The target is a class I SAM-dependent methyltransferase from Bacillaceae, possibly a single domain of it, and the binder is a nanobody.

Target sequence: MNEFDALFSNAILHWVKEADEALHCIYRSLKQGGRFVAEFGGKGNVQLITSEIINQLKSLNANYKEENFPWYFPSICEYSSLMDKSRFRVTFAQHFDRPTALEGENGLRNWITMFAGNMFRNIDEDIQEAAIRNAENNLKEVLYSNGSWTADYKRIRVVGIKE

Starting nanobody, numbered sequentially along the chain: QVQLVESGGGLVQAGGSLRLSCAASGYIDSIGIMGWFRQAPGKEREGVAAMNLFFGNTLYADSVKGRFTISRDKGKNTVYLQMDSLKPEDTATYYCAASDAGFLDLRWDQWGQGTQVTVSS

Predicted starting complex, target first:
Amino acid sequence: MNEFDALFSNAILHWVKEADEALHCIYRSLKQGGRFVAEFGGKGNVQLITSEIINQLKSLNANYKEENFPWYFPSICEYSSLMDKSRFRVTFAQHFDRPTALEGENGLRNWITMFAGNMFRNIDEDIQEAAIRNAENNLKEVLYSNGSWTADYKRIRVVGIKE
Amino acid sequence: QVQLVESGGGLVQAGGSLRLSCAASGYIDSIGIMGWFRQAPGKEREGVAAMNLFFGNTLYADSVKGRFTISRDKGKNTVYLQMDSLKPEDTATYYCAASDAGFLDLRWDQWGQGTQVTVSS
């Protein structure tokens, strides 16, 4: 307890939906005056992709459940407020775009299969395939160029001090 | 740091089967995805199969769909590649790879040393 001068978290916190519990653990691990630094997925991260998946599942009459969304992508306002409630003084917050190429002609399909698979939980495989195919078709004009798909990543970066 | 060690390669006749293993050790809690790649002489390394270790989702190259199966042993941090109905064009060095997948990006940061698979006609 109270063992660290600083804690750095990179690419982890968007996987942790219990964000207040995570912040309480971080707080307890830091010495007085200790620094918390994190970078992870923020509000709008891959929203073009995930919104299209949801729209396709709904248009195919699939029973998409919002609890099957795998991530926590907060805004600066949401996360800074939570940090403040967790007794951090927020000294820095930034939200920025990081569009990134996905490898290969199947880049978007591969991304959906590897990362967004939980969104298809308890949905028939033929409906899953139709949703993915329709999402590819609809997103091609905005995310596909010169033989390459692009993921619309957005990130949040924060710094807080334990006072 | 993660170490990946492949085993199970060898010589097999066309139509035969092999099962490759990849044992992960070290800082294994950082691994989100494991996969298999292969490289034939004079060719680019290509993806063969991959598995998301959190959700169990799998990917396969079109050339191996229906013939190869990726699986895992939850207790041993080991991933397998079952290769059935092998063809001479499957001859290659097979590599195990791992990704932390933290930013939802398939970046393969950890690699094994490879195991040779040779399929004779």
């Amino acid at each position: 307890m109270n063992e660290f001068d600083a804690l750095f978290s990179n690419a982890i916190l968007h996987w942790v939906k219990e964000a207040d519990e995570a912040l309480h653990c971080i707080y307890r691990s830091l010495k007085q005056g200790g620094r918390f630094v994190a970078e992870f997925g923020g509000k709008g991260n891959v929203q073009l992709i995930t919104s299209e998946i949801i729209n396709q599942l709904k248009s195919l009459n699939a029973n998409y459940k919002e609890e099957n969304f795998p991530w926590y992508f907060p805004s600066i306002c949401e996360y800074s407020s939570l940090m403040d409630k967790s007794r951090f003084r927020v000294t820095f917050a930034q939200h920025f775009d990081r569009p990134t190429a996905l490898e290969g002609e199947n880049g978007l399909r591969n991304w959906i299969t590897m990362f967004a698979g939980n969104m298809f939980r308890n949905i028939d495989e033929d409906i899953q395939e139709a949703a993915i195919r329709n999402a590819e078709n609809n997103l091609k004009e905005v995310l596909y160029s010169n033989g390459s798909w692009t993921a619309d990543y957005k990130r949040i970066r924060v710094v807080g001090i334990k006072e | 740091q993660v170490q990946l060690v492949e085993s199970g390669g060898g010589l097999v006749q066309a139509g035969g089967s092999l099962r490759l293993s990849c044992a992960a050790s070290g800082y294994i809690d950082s691994i989100g995805i494991m996969g298999w790649f292969r490289q034939a002489p004079g060719k680019e390394r290509e993806g063969v199969a991959a598995m998301n270790l959190f959700f169990g989702n799998t990917l396969y190259a079109d050339s191996v769909k229906g013939r190869f199966t990726i699986s895992r042993d939850k207790g041993k941090n080991t991933v397998y590649l079952q290769m059935d109905s092998l063809k001479p064009e499957d001859t290659a060095t097979y590599y195990c790879a791992a990704s932390d997948a933290g930013f939802l990006d398939l970046r393969w940061d950890q690699w094994g040393q490879g195991t040779q698979v040779t399929v004779s006609s």

Everything below, structures and outcomes alike, comes from computed predictions of the interface; no affinity was measured.

## Mutant 1: valine in place of Leu104

The parent here is the starting nanobody. Its Leu104 sits in CDR3, buried among the target's Trp15, Trp71, Trp111 and Phe115, while its backbone hydrogen-bonds to the target's Trp111 and Tyr153. The change trims that side chain but keeps it hydrophobic.

With valine in place of Leu104, the target is predicted to be engaged far worse than by the parent, so the leucine stays. The model can't place the valine reliably, so there are no new contacts to compare. My inference is that the shorter side chain fills the space between those aromatic rings less well.

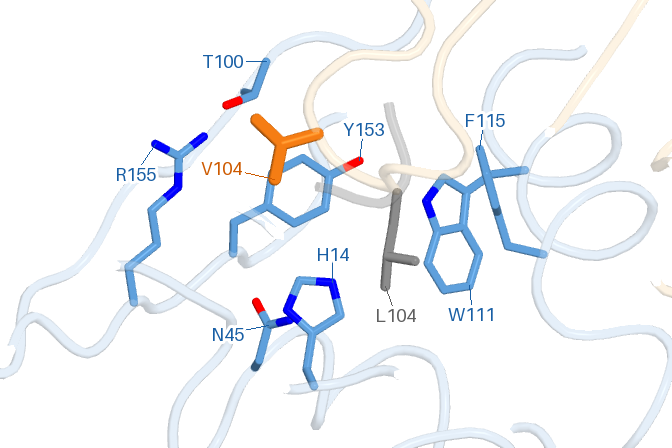
Close-up of valine in place of Leu104, laid onto the parent's pose, with the old side chain gray, the new one orange and target residues including Trp111, Phe115 and Tyr153 blue. Dashes in these pictures mark polar contacts in a single prediction; the text goes by what most predictions agree on, which may be fewer bonds.

## Mutant 2: methionine in place of Ala101

Ala101, also in CDR3, has a small side chain that rests on the target's Phe115 and reaches nothing else. Methionine is much longer and still hydrophobic.

As a result of putting methionine in place of Ala101, predicted affinity toward the target is gained, and the change is carried forward. Met101 still covers the target's Phe115, now lies against its Trp15 too, and makes a backbone hydrogen bond to Trp15. The likely reason is the extra hydrophobic surface set against two aromatic residues.

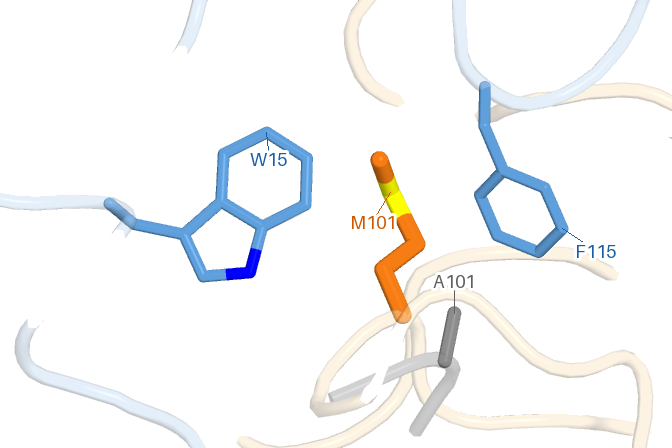
Close-up of methionine in place of Ala101, with the target's Trp15 and Phe115.

## Mutant 3: histidine in place of Leu59 and asparagine in place of Leu104

Two changes at once. In the parent, Leu59 in CDR2 sits on the target's Asn110 and Met114. Leu104 is in the aromatic pocket described above, with its backbone bonded to the target's Trp111 and Tyr153. Both leucines give way to polar side chains.

With this pair in place, predicted binding deteriorates sharply versus the parent, and neither change is kept. Neither new residue gets a trustworthy position in the model. Swapping hydrophobic side chains for polar ones is a plausible cause, but the pair can't tell us how much each position contributes.

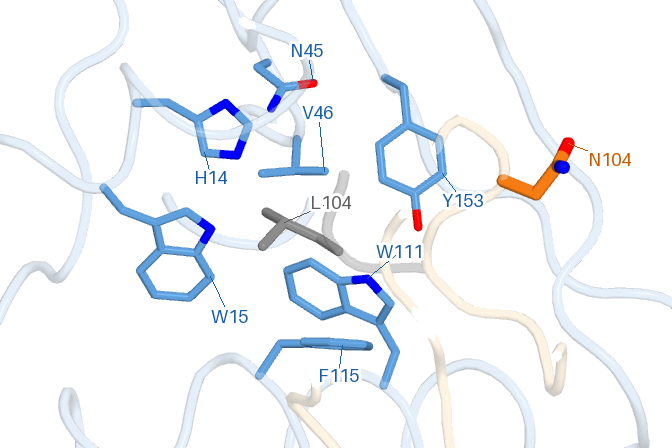
Close-up of asparagine in place of Leu104, laid onto the parent's pose, with target residues including Trp15, Trp111 and Phe115.

## Mutant 4: tyrosine in place of Asp105

Asp105 is near the end of CDR3 and does little in the parent: it only grazes the target's Thr100, Phe115 and Tyr153. Tyrosine brings a large aromatic ring in place of a short, charged side chain.

Basically, tyrosine in place of Asp105 pushes predicted binding upward, and it joins the parent. Tyr105 now packs against the target's Thr100 and Leu102. There is a cost, since the backbone hydrogen bond from the binder's Met101 to the target's Trp15 disappears. The new packing presumably outweighs that loss.

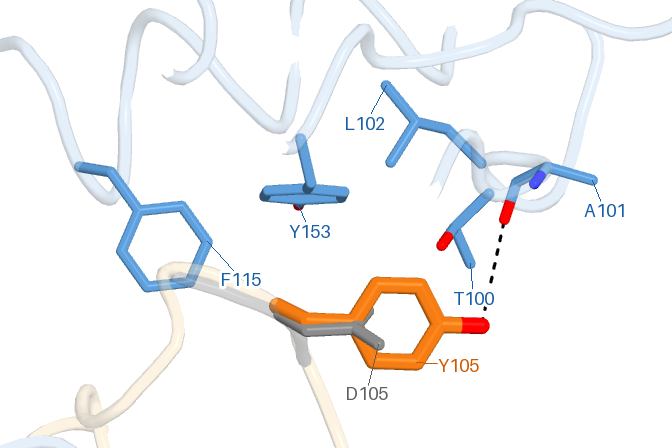
Close-up of tyrosine in place of Asp105, with target residues including Thr100, Leu102 and Tyr153.

## Mutant 5: tryptophan in place of Phe103

Phe103 sits in the middle of CDR3 and touches a broad patch of the target: Asn10, Ala11, His14, Glu39, Phe40 and Arg155. The change swaps one aromatic side chain for a larger one.

Per the run, tryptophan in place of Phe103 appears to boost predicted binding, so Trp103 is carried forward. It touches exactly the same target residues as the phenylalanine did, so the contact list alone doesn't explain the gain. A bigger aromatic surface over the same patch is a reasonable guess.

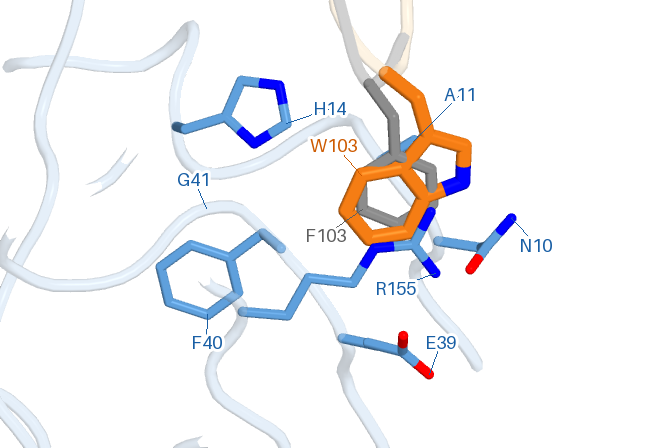
Close-up of tryptophan in place of Phe103, with target residues including His14, Glu39, Phe40 and Arg155.

## Mutant 6: valine in place of Trp103

Same position, opposite direction in size. The parent's Trp103 covers the target's Asn10, Ala11, His14, Glu39, Phe40 and Arg155, and valine is a far smaller, non-aromatic replacement.

Once valine replaces Trp103, the binder is expected to grip the target much more loosely than the parent does, and the tryptophan stays. Val103 keeps only the contact with the target's Ala11. It is probably too small to cover the rest of the patch.

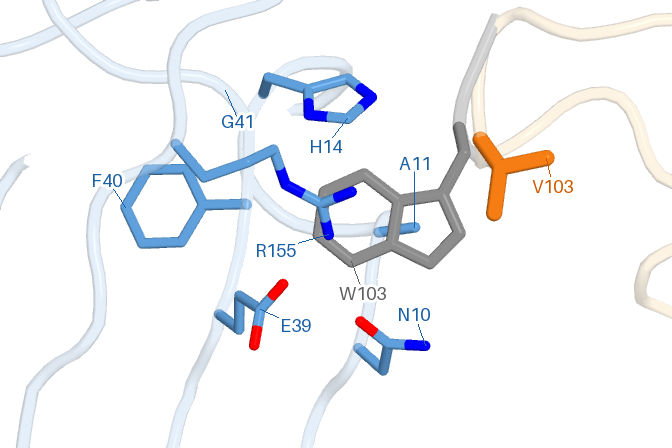
Close-up of valine in place of Trp103, with target residues including Ala11, His14, Phe40 and Arg155.

## Mutant 7: valine in place of Ile33 and tyrosine in place of Leu59

Ile33, in CDR1, rests on the target's Met114 and Phe115. Leu59, in CDR2, covers the target's Asn110, Thr113 and Met114. The first change shortens a side chain, while the second brings in a bulky ring with a hydroxyl.

With both changes in place, the target is predicted to be engaged far worse than by the parent, which is left as it was. Val33 loses Phe115 and keeps Met114; Tyr59 keeps only Asn110. Both positions lose hydrophobic contact, which fits the result, though the pair doesn't say which loss matters more.

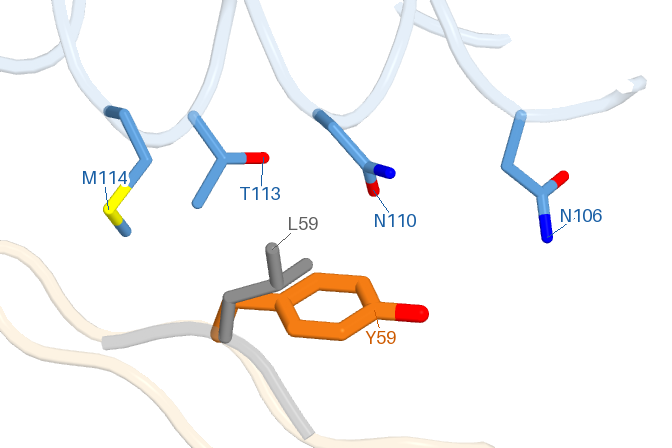
Close-up of tyrosine in place of Leu59, with the target's Asn106, Asn110, Thr113 and Met114.

## Mutant 8: valine in place of Asn57 and serine in place of Leu106

Asn57, in CDR2, makes only slight contact with the target's Thr113, Met114 and Gly117 in this parent. Leu106, at the end of CDR3, packs on the target's Met114 and Phe115.

As a result of these two changes, a large share of the predicted affinity toward the target is lost, and neither is carried forward. The model offers no dependable position for either new side chain. Serine is small and polar where leucine was hydrophobic, which may well hurt, but the valine could be contributing too.

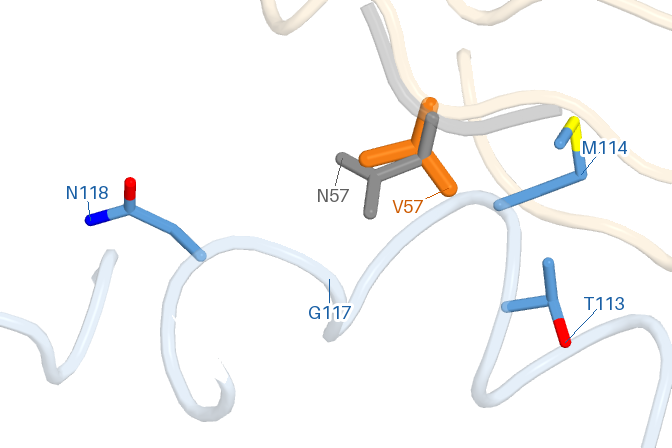
Close-up of valine in place of Asn57, laid onto the parent's pose, with the target's Thr113, Met114, Gly117 and Asn118.

## Mutant 9: glycine in place of Trp103

Back to position 103, where Trp103 spans the target's Asn10, Ala11, His14, Glu39, Phe40 and Arg155. Glycine removes the side chain altogether.

With glycine in place of Trp103, predicted binding deteriorates versus the parent, so the tryptophan stays. Only faint contact with the target's Ala11 and Tyr153 remains, and losing the aromatic side chain is the likely cause. Oddly, the predicted drop is smaller than with valine here, and the contacts don't explain why.

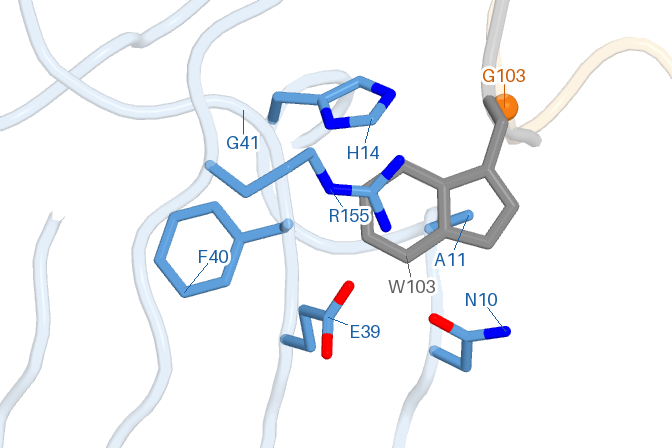
Close-up of glycine in place of Trp103, with target residues including Ala11, His14, Phe40 and Arg155.

## Mutant 10: aspartate in place of Phe55 and isoleucine in place of Leu59

Both changes are in CDR2. Phe55 packs on the target's Trp15 and Asn118, and Leu59 on its Asn110, Thr113 and Met114. One change trades an aromatic ring for a negative charge; the other only moves the branch in a hydrophobic side chain.

Basically, this pair pushes predicted binding upward, and both changes enter the parent. Asp55 just grazes the target's Gly117, while Ile59 keeps all of Leu59's contacts. Nearby, the side chain of the binder's Asn57 now hydrogen-bonds to the backbone of the target's Thr113. That new bond may be what helps, but the credit can't be divided between the two changes.

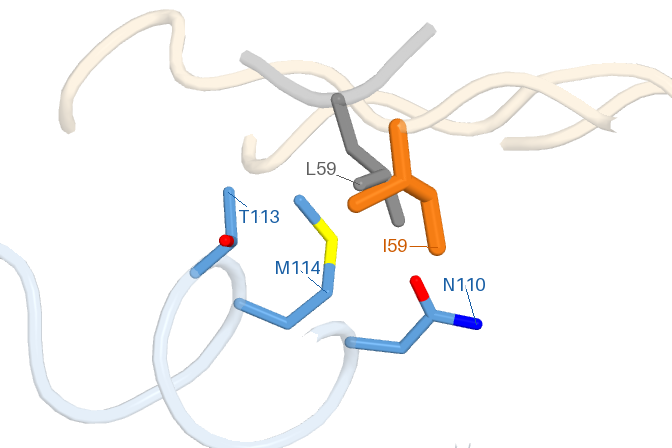
Close-up of isoleucine in place of Leu59, with the target's Asn110, Thr113 and Met114.

## Mutant 11: valine in place of Met101

Met101 packs on the target's Trp15 and Phe115. Valine is shorter but still hydrophobic.

Per the run, valine in place of Met101 appears to be neutral for predicted binding. The parent keeps its methionine. Val101 touches the same two aromatic residues, which probably explains why so little changes.

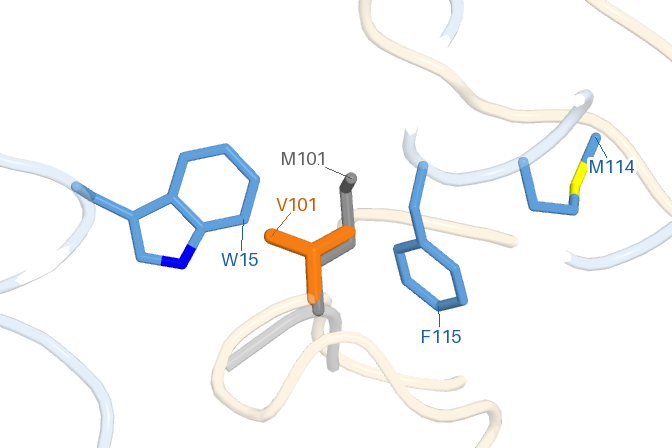
Close-up of valine in place of Met101, with the target's Trp15, Met114 and Phe115.

## Mutant 12: glutamate in place of Trp103 and methionine in place of Leu104

These are neighbours in CDR3. Trp103 covers the target's Asn10, Ala11, His14, Glu39, Phe40 and Arg155. Leu104 sits among its Trp15, Trp71, Trp111 and Phe115, with backbone hydrogen bonds to Trp111 and Tyr153.

Once both changes are made, the binder is expected to grip the target more loosely than the parent does, and neither is kept. Glu103 holds on to Ala11 alone. Met104 keeps everything Leu104 had and adds the target's His14, Val46 and Phe73, while the binder's Tyr105 loses Tyr153. The missing tryptophan packing is the likeliest culprit, though methionine was not tested by itself.

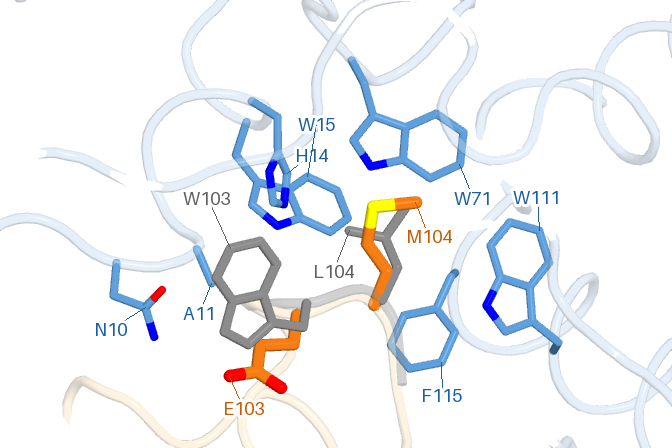
Close-up of glutamate in place of Trp103 and methionine in place of Leu104, with target residues including Ala11, His14, Trp71 and Trp111.

## Mutant 13: leucine in place of Ile33

Ile33 in CDR1 packs on the target's Met114 and Phe115. Leucine has the same atoms arranged with a different branch point, so this tests shape more than hydrophobicity.

With leucine in place of Ile33, the target is predicted to be engaged worse than by the parent, and isoleucine stays. Leu33 keeps Phe115 but loses Met114. The different shape seems to suit this spot less well.

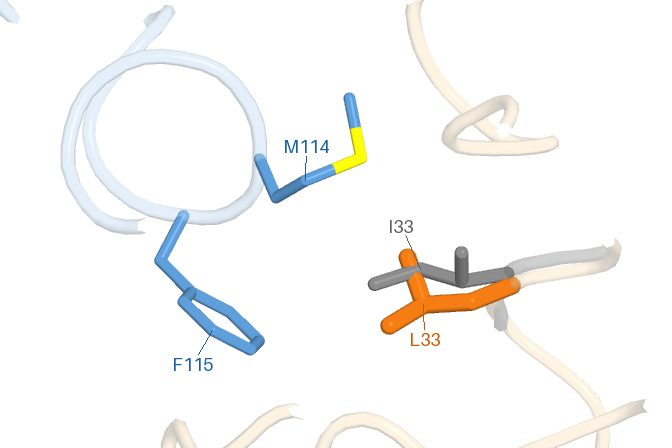
Close-up of leucine in place of Ile33, with the target's Met114 and Phe115.

## Mutant 14: threonine in place of Asn57

In the current parent, the side chain of Asn57 hydrogen-bonds to the backbone of the target's Thr113. Threonine is also polar, but smaller, with a hydroxyl instead of an amide.

As a result of putting threonine in place of Asn57, much of the predicted affinity toward the target is lost, so the asparagine stays. Thr57 packs on the target's Thr113 and Met114, but the hydrogen bond is gone. Since this is a single change, losing that bond is a fair explanation.

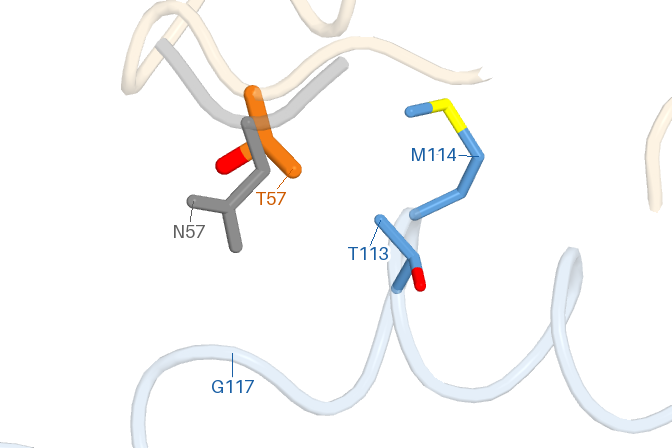
Close-up of threonine in place of Asn57, with the target's Thr113, Met114 and Gly117.

## Mutant 15: glutamate in place of Tyr105

Tyr105 now packs on the target's Thr100, Leu102 and Tyr153, and its side chain hydrogen-bonds to the backbone of the target's Ala101. Glutamate gives up the ring for a flexible negative charge.

With glutamate in place of Tyr105, predicted binding holds steady versus the parent, which keeps its tyrosine. That is surprising on contacts alone: Glu105 only brushes the target's Arg98, Thr100, Phe115 and Tyr153, and the binder's Leu106 loses Met114. Attraction between the glutamate and the positively charged Arg98 might compensate, but that is tentative.

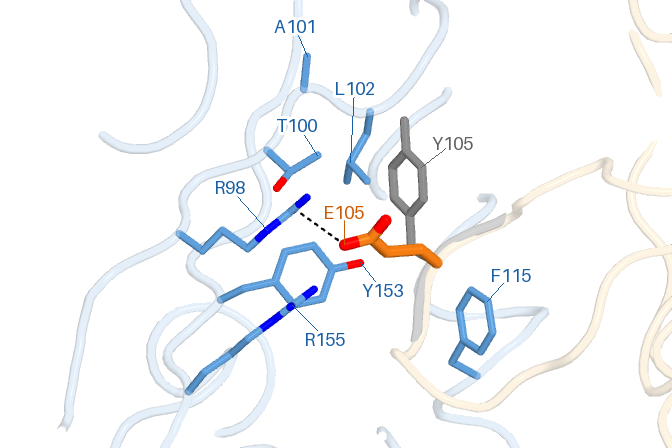
Close-up of glutamate in place of Tyr105, with target residues including Arg98, Thr100, Ala101 and Leu102.

## Mutant 16: phenylalanine in place of Asn52 and glutamine in place of Thr58

Both residues are in CDR2. Asn52 packs on the target's Met114, and its side chain hydrogen-bonds to that residue's backbone. Thr58 has only light contact with the target's Thr113 and Met114.

Basically, this pair pushes predicted binding steeply downward, and neither change is carried forward. The model can't settle on a position for either new residue. Phenylalanine's side chain can't make the hydrogen bond that Asn52 made, which is a likely part of the problem, but the glutamine's share is unknown.

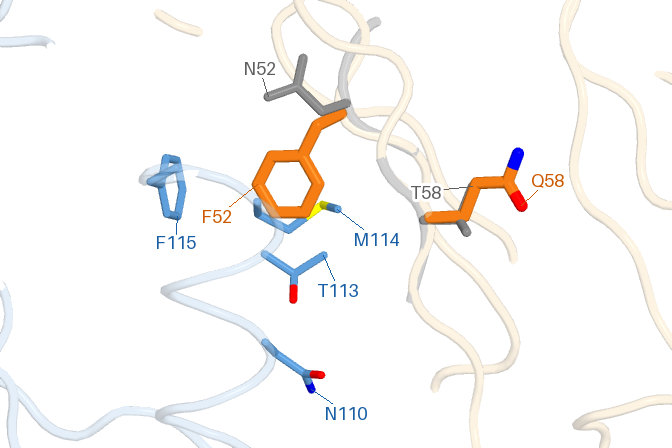
Close-up of phenylalanine in place of Asn52 and glutamine in place of Thr58, laid onto the parent's pose, with the target's Asn110, Thr113, Met114 and Phe115.

## Mutant 17: tryptophan in place of Asn57

Asn57 again, with its side-chain hydrogen bond to the backbone of the target's Thr113. This time the replacement is large and aromatic.

Per the run, tryptophan in place of Asn57 appears to compromise predicted binding badly, and the asparagine stays. No believable placement comes out for Trp57. It is probably too bulky to take over the smaller residue's role.

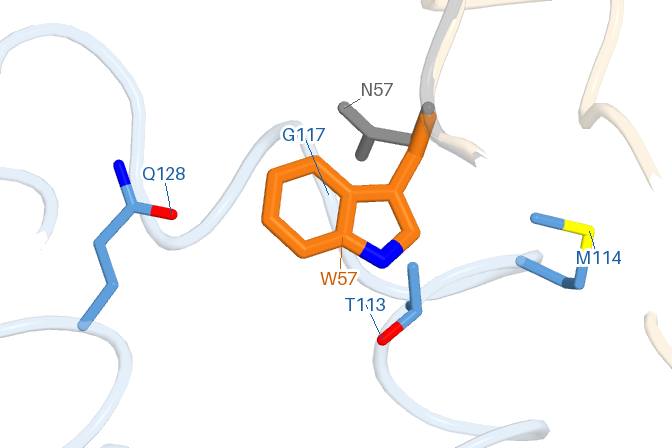
Close-up of tryptophan in place of Asn57, laid onto the parent's pose, with the target's Thr113, Met114, Gly117 and Gln128.

## Where the parent ends up

The overall best is the parent as it stood after mutant 10. It carries Asp55, Ile59, Met101, Trp103 and Tyr105, and is predicted to bind far better than the starting nanobody.

Final nanobody: QVQLVESGGGLVQAGGSLRLSCAASGYIDSIGIMGWFRQAPGKEREGVAAMNLFDGNTIYADSVKGRFTISRDKGKNTVYLQMDSLKPEDTATYYCAASDMGWLYLRWDQWGQGTQVTVSS

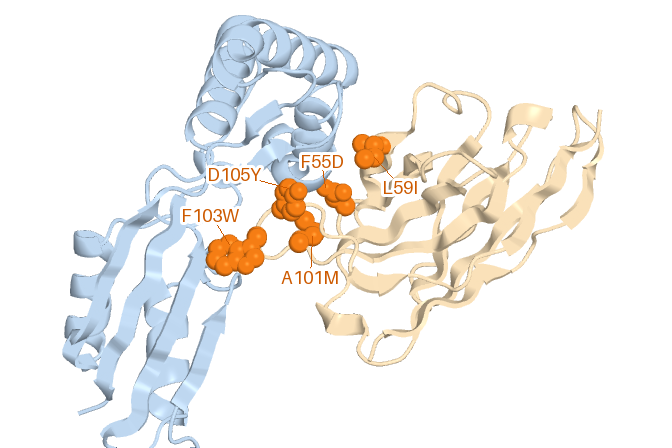
The whole final complex, with the target pale blue, the binder pale orange and the side chains that differ from the start shown as orange spheres.

## What this target wants from a binder

The predictions favor a hydrophobic, partly aromatic CDR3. Position 103 wants a large aromatic side chain, tryptophan over phenylalanine, to cover the patch from the target's Asn10 to Arg155; valine and glycine both fall short, and glutamate failed alongside another change. Position 104 wants leucine among the target's tryptophans. Even valine is costly there, asparagine failed only as part of a pair, and methionine remains unresolved. Position 101 wants a hydrophobic side chain longer than alanine, with methionine and valine about equal. Position 105 is more forgiving: tyrosine beats aspartate, yet glutamate does as well as tyrosine.

Around the target's Met114, shape and hydrogen bonding matter. Position 33 favors isoleucine over leucine. Position 57 favors asparagine, whose side chain bonds to Thr113's backbone; avoid threonine and tryptophan. Asn52 makes a similar bond to Met114's backbone and looks worth keeping, though it was only changed together with Thr58. Position 59 accepts leucine or isoleucine, while histidine and tyrosine appeared only in pairs that failed. Leu106 also looks worth keeping, on equally indirect evidence. Phe55 seems dispensable, at least when Ile59 comes with its replacement.

In short, keep the hydrophobic contacts filled, keep the CDR2 asparagines, and be wary of shrinking the side chains at 103 and 104.